User: The target is an NTR domain-containing protein from Latimeria chalumnae: MCLLECRKEKDEREYYCFSEFAINGIVYDVEIIGKGVRLITLLMNGDGFYKLSRLYITPDGFFLKIKVLVVDTLSCTRSCPDFKPGNRYIMMGQIYHKRERLPQTVLELVAGKMKPGDGLLRSSDYVKRFNRKRDQKMKAAAQRKCK

The starting design is a 94-residue minibinder: DRIMEMLMRAYRNARDSGDPDDALIALHVFLRSFAGDPEAKRKVEEALRELKETNSEFDIEIRDDDATVTRDDATLTLPFDAERVDEVRYRRFR

The predicted pose of the binder on its target:
Amino acid sequence: MCLLECRKEKDEREYYCFSEFAINGIVYDVEIIGKGVRLITLLMNGDGFYKLSRLYITPDGFFLKIKVLVVDTLSCTRSCPDFKPGNRYIMMGQIYHKRERLPQTVLELVAGKMKPGDGLLRSSDYVKRFNRKRDQKMKAAAQRKCK
Amino acid sequence: DRIMEMLMRAYRNARDSGDPDDALIALHVFLRSFAGDPEAKRKVEEALRELKETNSEFDIEIRDDDATVTRDDATLTLPFDAERVDEVRYRRFR
Repeated sequence: MCLLECRKEKDEREYYCFSEFAINGIVYDVEIIGKGVRLITLLMNGDGFYKLSRLYITPDGFFLKIKVLVVDTLSCTRSCPDFKPGNRYIMMGQIYHKRERLPQTVLELVAGKMKPGDGLLRSSDYVKRFNRKRDQKMKAAAQRKCK
Repeated sequence: DRIMEMLMRAYRNARDSGDPDDALIALHVFLRSFAGDPEAKRKVEEALRELKETNSEFDIEIRDDDATVTRDDATLTLPFDAERVDEVRYRRFR
């Protein structure tokens, strides 16, 4: 069931405090692995992290690669974010854990493609194209304590 | 074709803004998107020669099967064909 997330935004600080990771990076690769299930690879430098996180990173020279699974809500009538290689996005979401509970159909699709510590984005999570105004809002959110 | 132009424009914009890290990322994405395409190889070789001339912090070497960009003690490898990667994944503790 779609939970309305494709239609309305919350404050960036609310997403920042709730999310396990908050990053910006450039899409390096997009793999469509099933209906409404994409695996994206981001390229980042060290300045791309807005908060301390336990995301797995893979070194690629002096850059960092991060894998993020994107699971669209299939019952939404609105499209979720389109990830284009070469575009920079700000993303806030959860970190995939061994006990992370995804539908069995999704788990079968991602077998062998994800490891605990990779990122997880659902339709309710924050994803926006990068711009300096949004970047400044994220840095401001990072300076304030969460409750 | 249109995607090639868009990605090369991203490279040029980053280059012209004095943002060599983003320029290299744009080339990395470009090669990933067009792996094995001889025209893509030629465009990246030309772009790397431009970066070499304008960015003294990079030690750039262009070879038949790849190019390398070294800065300080780290080396980025840009393969021209299918990506060959020995990836070491680390948990970030910060």

How does it sit?

Model: Its second helix lays Leu24, Ile25, His28 and Val29 across a patch formed by target Ile26, Tyr28, Leu43, Phe62, Phe63 and Pro85. Binder Asp22 and Arg32 form salt bridges with target Arg88 and Asp29. The binder's strands gather around target Phe62, and its fourth helix runs along target residues 56 to 59. All structures and outcomes here are computed, with no experiment behind them.

User: What does the mutation E87D do?

Model: Predicted affinity is about unchanged, so the starting design remains the incumbent. Glu87 in the fourth helix rests against target Thr58, and the shorter aspartate has no lasting partner. The binder repositions, bringing its Tyr90 against target Lys67, so the lost contact seems dispensable.

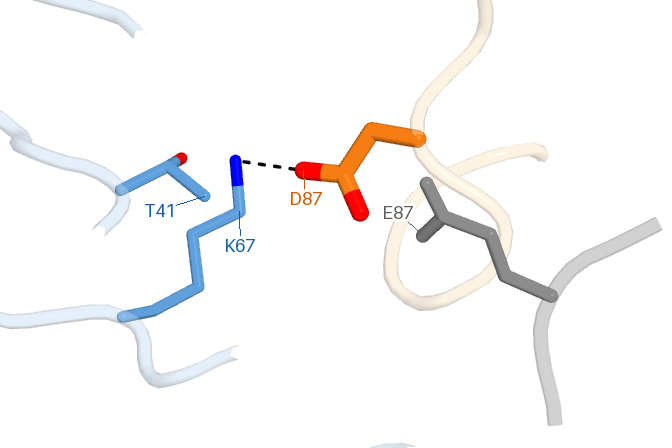
E87D near target Thr41 and Lys67, with the old binder overlaid on the new pose, the old side chain gray, the new one orange and target residues blue. Only one of the repeated predictions is pictured each time, with dashes for its possible hydrogen bonds; the text follows the consensus of the predictions, so the two can differ.

User: And R32M?

Model: Predicted affinity decreases sharply. Arg32 lies against target Tyr28 while pairing with target Asp29, and with methionine no reliable binding arrangement emerges. Methionine is long but uncharged, which suggests the salt bridge matters.

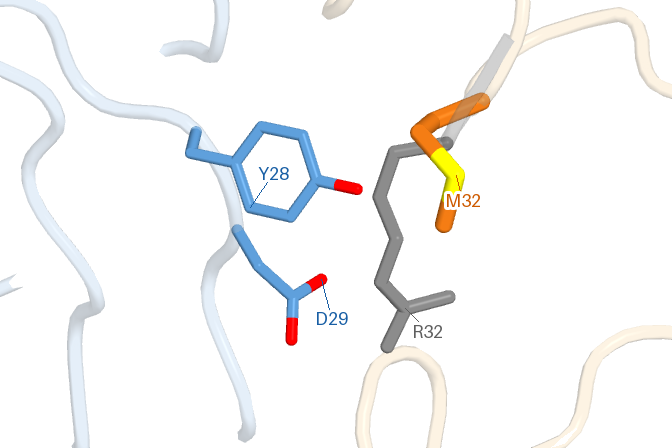
R32M with target Tyr28 and Asp29.

User: How about L76Y, in the third strand?

Model: This candidate underperforms in silico. Leu76 nestles against target Asp60, Gly61, Phe62 and Phe63, whereas tyrosine loses Gly61. The binder moves and gains some contacts, but its His28 leaves target Leu43 and Asp60. The ring probably fits this spot less well than leucine.

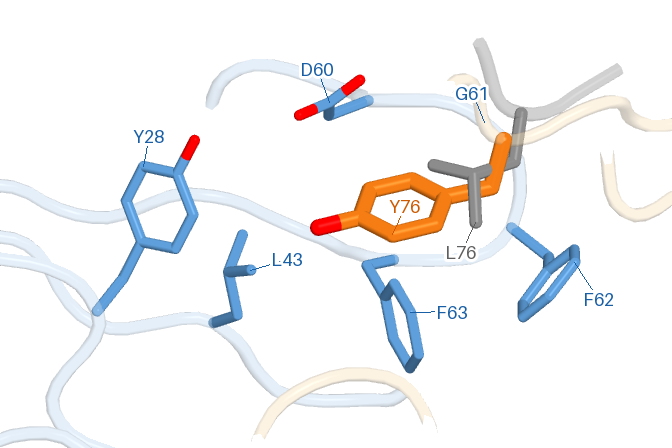
L76Y with target Tyr28, Leu43 and Asp60 through Phe63.

User: What happens with Y90W?

Model: It is expected to be a much weaker binder. Tyr90 touches target Pro59 and shares a backbone hydrogen bond with target Ile57. With tryptophan the complex cannot be modelled reliably, perhaps because the double ring is hard to accommodate.

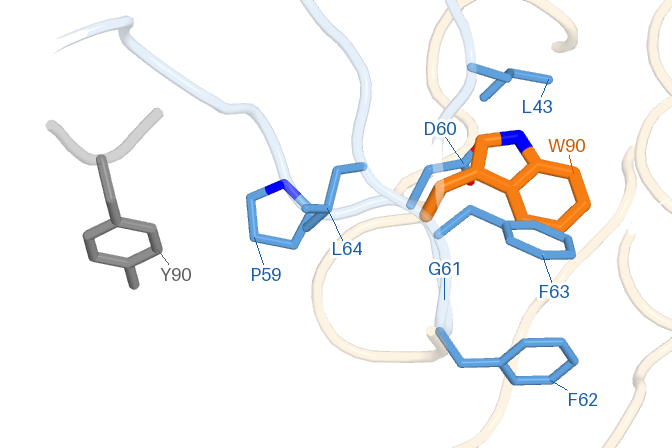
Y90W overlaid on the earlier pose, beside target Leu43 and Pro59 through Leu64.

User: And S33Q, in the second helix?

Model: Predicted affinity increases, making this the incumbent. Ser33 only grazes target Pro85. In an adjusted pose, glutamine settles against that proline and hydrogen-bonds to the backbone of target Tyr28, so its longer reach probably helps.

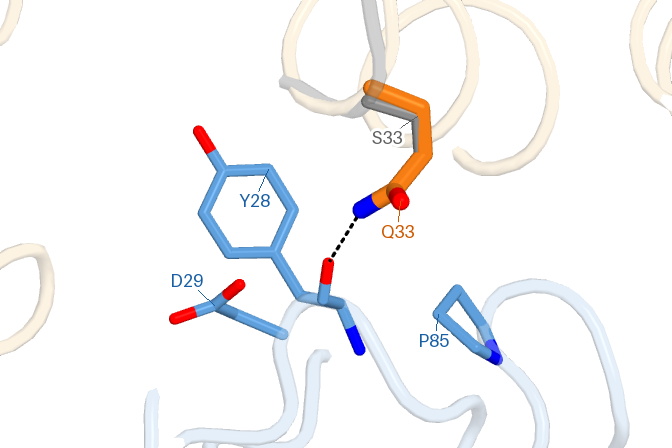
S33Q with target Tyr28, Asp29 and Pro85.

User: What about I3L+M6H+R92Q?

Model: The candidate outperforms in silico and becomes the incumbent. None of the old residues holds a persistent target contact. In the first helix, Leu3 now brushes target Pro85, while His6 meets target Lys84 and hydrogen-bonds to target Asn87. In the fourth, Gln92 lies against target Tyr56 with a backbone hydrogen bond. No single mutation can take the credit.

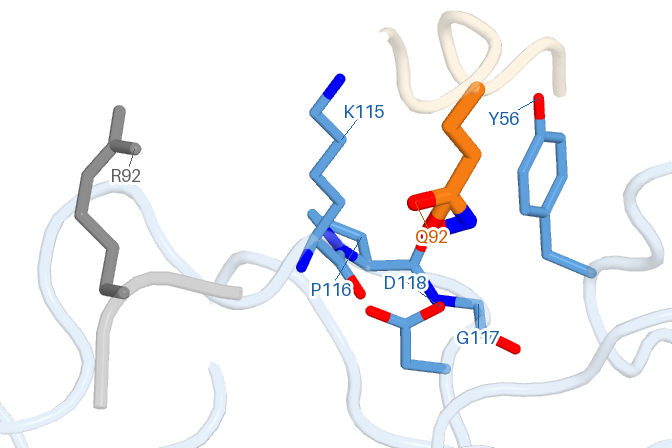
R92Q near target Tyr56 and Lys115 through Asp118, with the old binder overlaid on the new pose.

User: Does A10E change anything?

Model: Predicted affinity holds level, and the incumbent stays. Ala10 in the first helix has no regular partner, and after some repositioning glutamate merely skims target Gly86 and Asn87.

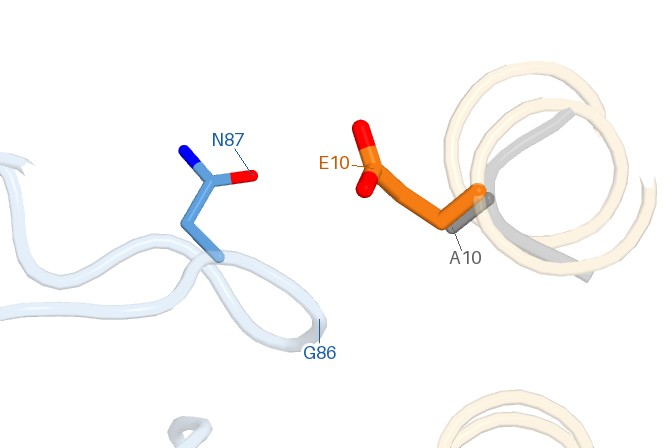
A10E with target Gly86 and Asn87.

User: And A74E?

Model: It performs about the same in silico and is not kept. Both side chains touch target Phe62 from the third strand, so the carboxylate may stay exposed to water. The binder resettles with its Arg89 paired to target Asp29, without evident benefit.

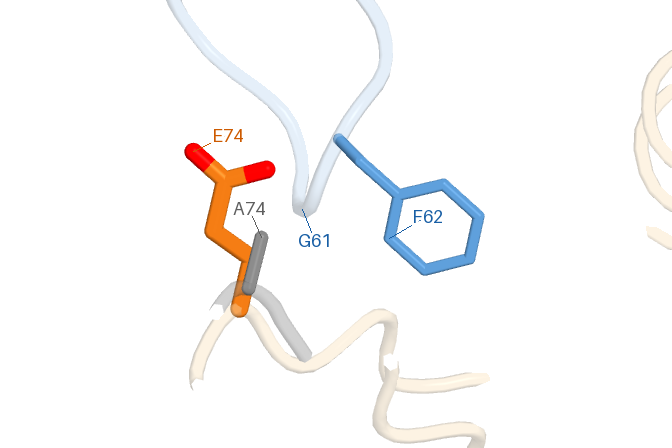
A74E with target Gly61 and Phe62.

User: What comes of D21I+R71Y+T75S?

Model: A large decrease in predicted affinity. Ile21 adds target Phe62 to Asp21's contact with Phe63. Tyr71 touches Phe62 as Arg71 does, and Ser75 grazes it along with Gly61, which Thr75 also grazes. Binder His28 gains target Phe63, while binder Leu76 loses target Asp60. These modest changes do not explain the drop.

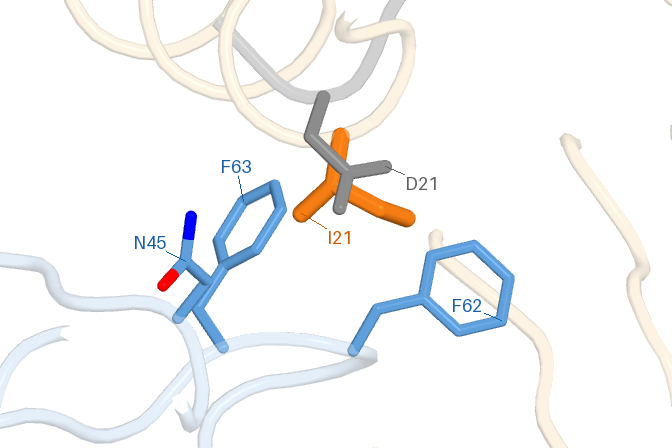
D21I with target Asn45, Phe62 and Phe63.

User: And D21E alone?

Model: Expected binding is much the same, leaving the incumbent in place. Glutamate keeps the contact with target Phe63 and reaches target Asn45 for a hydrogen bond, while a change in pose brings binder Phe58 to target Phe62. Extra contacts need not raise predicted affinity.

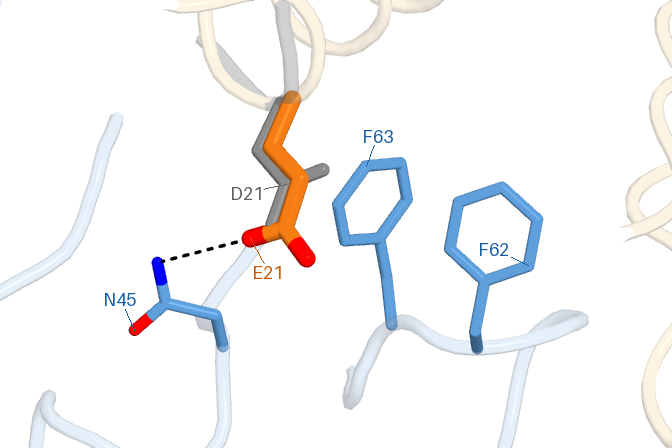
D21E with target Asn45, Phe62 and Phe63.

User: How does D22K+Y90W+Q92E fare?

Model: It underperforms badly in silico. In the incumbent, Asp22 pairs with target Arg88, Tyr90 contacts target Tyr56 and Thr58, and Gln92 also holds Tyr56. The candidate has no dependable placement. Lysine could repel Arg88, but Y90W is already damaging alone, so the other mutations cannot be judged.

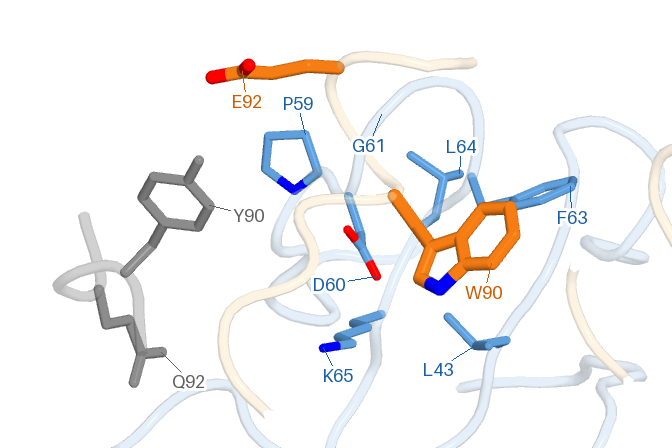
Y90W and Q92E overlaid on the earlier pose, near target Leu43, Pro59, Asp60, Phe63 and Lys65.

User: What about R89Y?

Model: Predicted affinity hardly moves, and the mutation is dropped. Arg89 sits near the like charge of target Lys67. Tyrosine removes that possible repulsion but finds no partner.

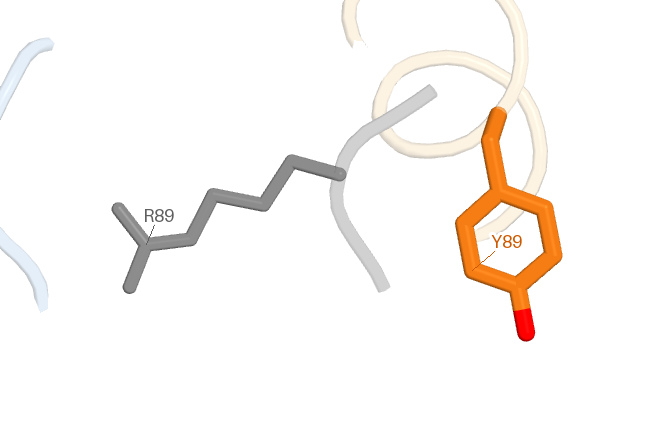
R89Y, with the old binder overlaid on the new pose and no target residue near enough to show.

User: And Q92N?

Model: This is expected to be a comparable binder, so Gln92 stays. Asparagine gives up both the packing and the backbone hydrogen bond with target Tyr56, suggesting that neither contributes much.

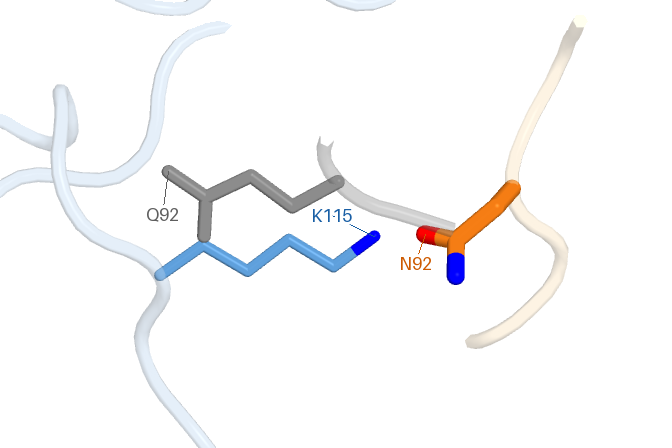
Q92N near target Lys115, with the old binder overlaid on the new pose.

User: What does Y90R do?

Model: It is expected to be a stronger binder and takes over as the incumbent. Tyr90's contacts with target Tyr56 and Thr58 vanish, and arginine makes no lasting ones. Instead, binder Arg89 pairs with target Asp29 and touches Glu31, while binder Phe93 meets target Val30. The gain may be indirect, with arginine favoring a placement of the fourth helix that tyrosine and tryptophan do not.

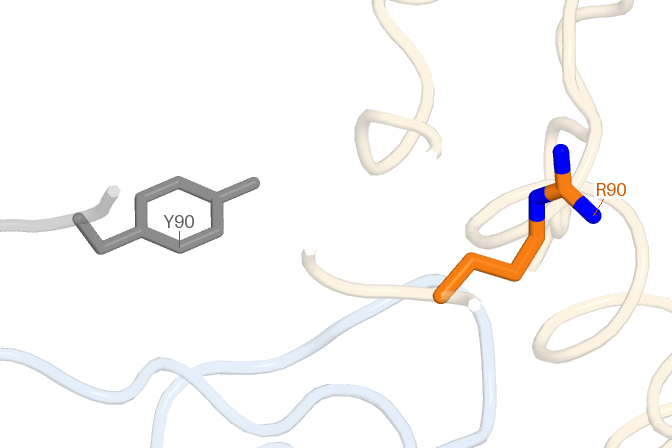
Y90R, with the old binder overlaid on the new pose and no target residue within drawing range.

User: And L76R?

Model: Predicted affinity decreases steeply. Leucine's contacts with target Asp60 through Phe63 give way to an unresolved complex. Despite the nearby aspartate, a long, charged side chain probably suits the phenylalanines poorly. As with tyrosine, a larger, more polar residue loses to leucine.

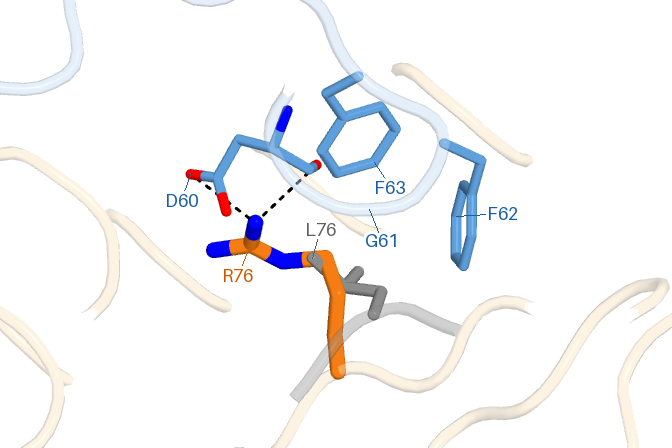
L76R with target Asp60, Gly61, Phe62 and Phe63.

User: How about V29Y?

Model: The candidate heavily underperforms in silico. Val29 tucks against target Tyr28 and Pro85, and tyrosine leaves no trustworthy pose. There is probably too little room for a ring.

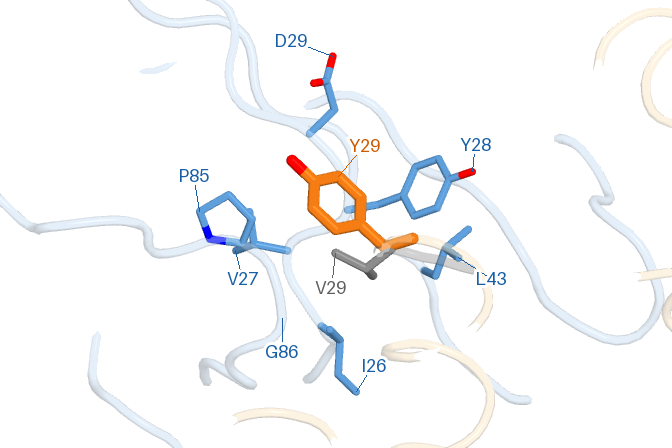
V29Y with target Ile26 through Asp29, Leu43, Pro85 and Gly86.

User: And D22E+L24D+L76H?

Model: A far weaker binder is expected, with no credible docking. Asp22 normally pairs with target Arg88, and both leucines cover target Phe62 and Phe63. Glutamate preserves the charge, so polar replacements for the leucines are the likelier cause, though none is tested alone.

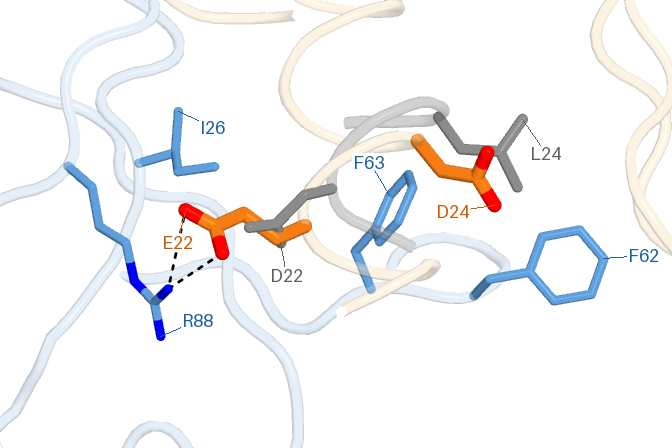
D22E and L24D with target Ile26, Phe62, Phe63 and Arg88.

User: What about H28N+R32K+R71K?

Model: Predicted affinity decreases greatly. Asn28 keeps histidine's contacts with target Leu43 and Asp60 but loses Tyr28. Lys32 still touches target Tyr28 and Asp29, without the salt bridge, and Lys71 retains target Phe62. Binder Gln92 gains target Asp60, but binder Leu76, Arg89 and Phe93 lose target Gly61, Glu31 and Val30, respectively. The missing bridge echoes R32M, although blame cannot be separated.

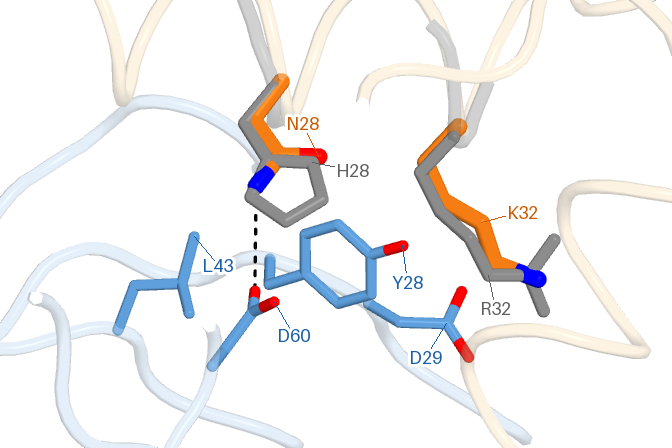
H28N and R32K with target Tyr28, Asp29, Leu43 and Asp60.

User: Which design comes out best?

Model: The incumbent, carrying I3L+M6H+S33Q+Y90R+R92Q, far outperforms the start in silico and has a confidently predicted interface.

Its sequence is: DRLMEHLMRAYRNARDSGDPDDALIALHVFLRQFAGDPEAKRKVEEALRELKETNSEFDIEIRDDDATVTRDDATLTLPFDAERVDEVRRRQFR

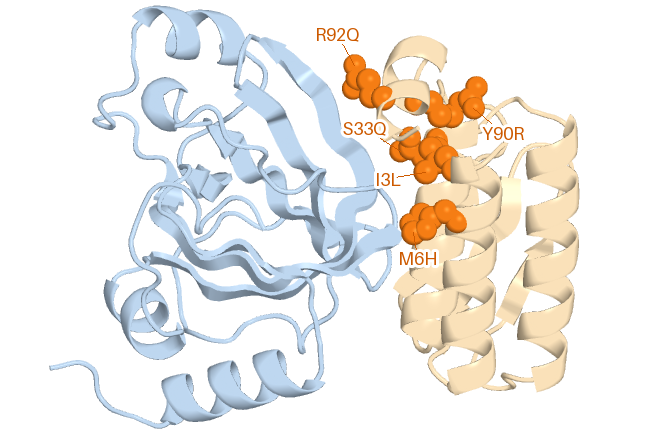
The final complex, with the target pale blue, the binder pale orange and side chains that differ from the start as orange spheres.

User: So what does this target want from a binder?

Model: The predictions favor a compact hydrophobic core: binder Leu24 and Leu76 on target Phe62 and Phe63, Ile25 on Ile26 and Leu43, and Val29 on Tyr28 and Pro85. Around it, they favor Arg32 paired with target Asp29 and Gln33 reaching the backbone of target Tyr28. The best design also keeps binder His28 bonded to target Asp60, Asp22 to Arg88 and His6 to Asn87, though none is tested singly.

At binder position 90, arginine is preferred, apparently letting Arg89 and Phe93 settle along target Asp29 to Glu31. Positions 10, 21, 74 and 87 tolerate the single acidic substitutions tried, without predicted gain. The predictions argue against a bulky ring at 29, larger polar or charged residues at 76, tryptophan at 90 and losing the salt bridge at 32.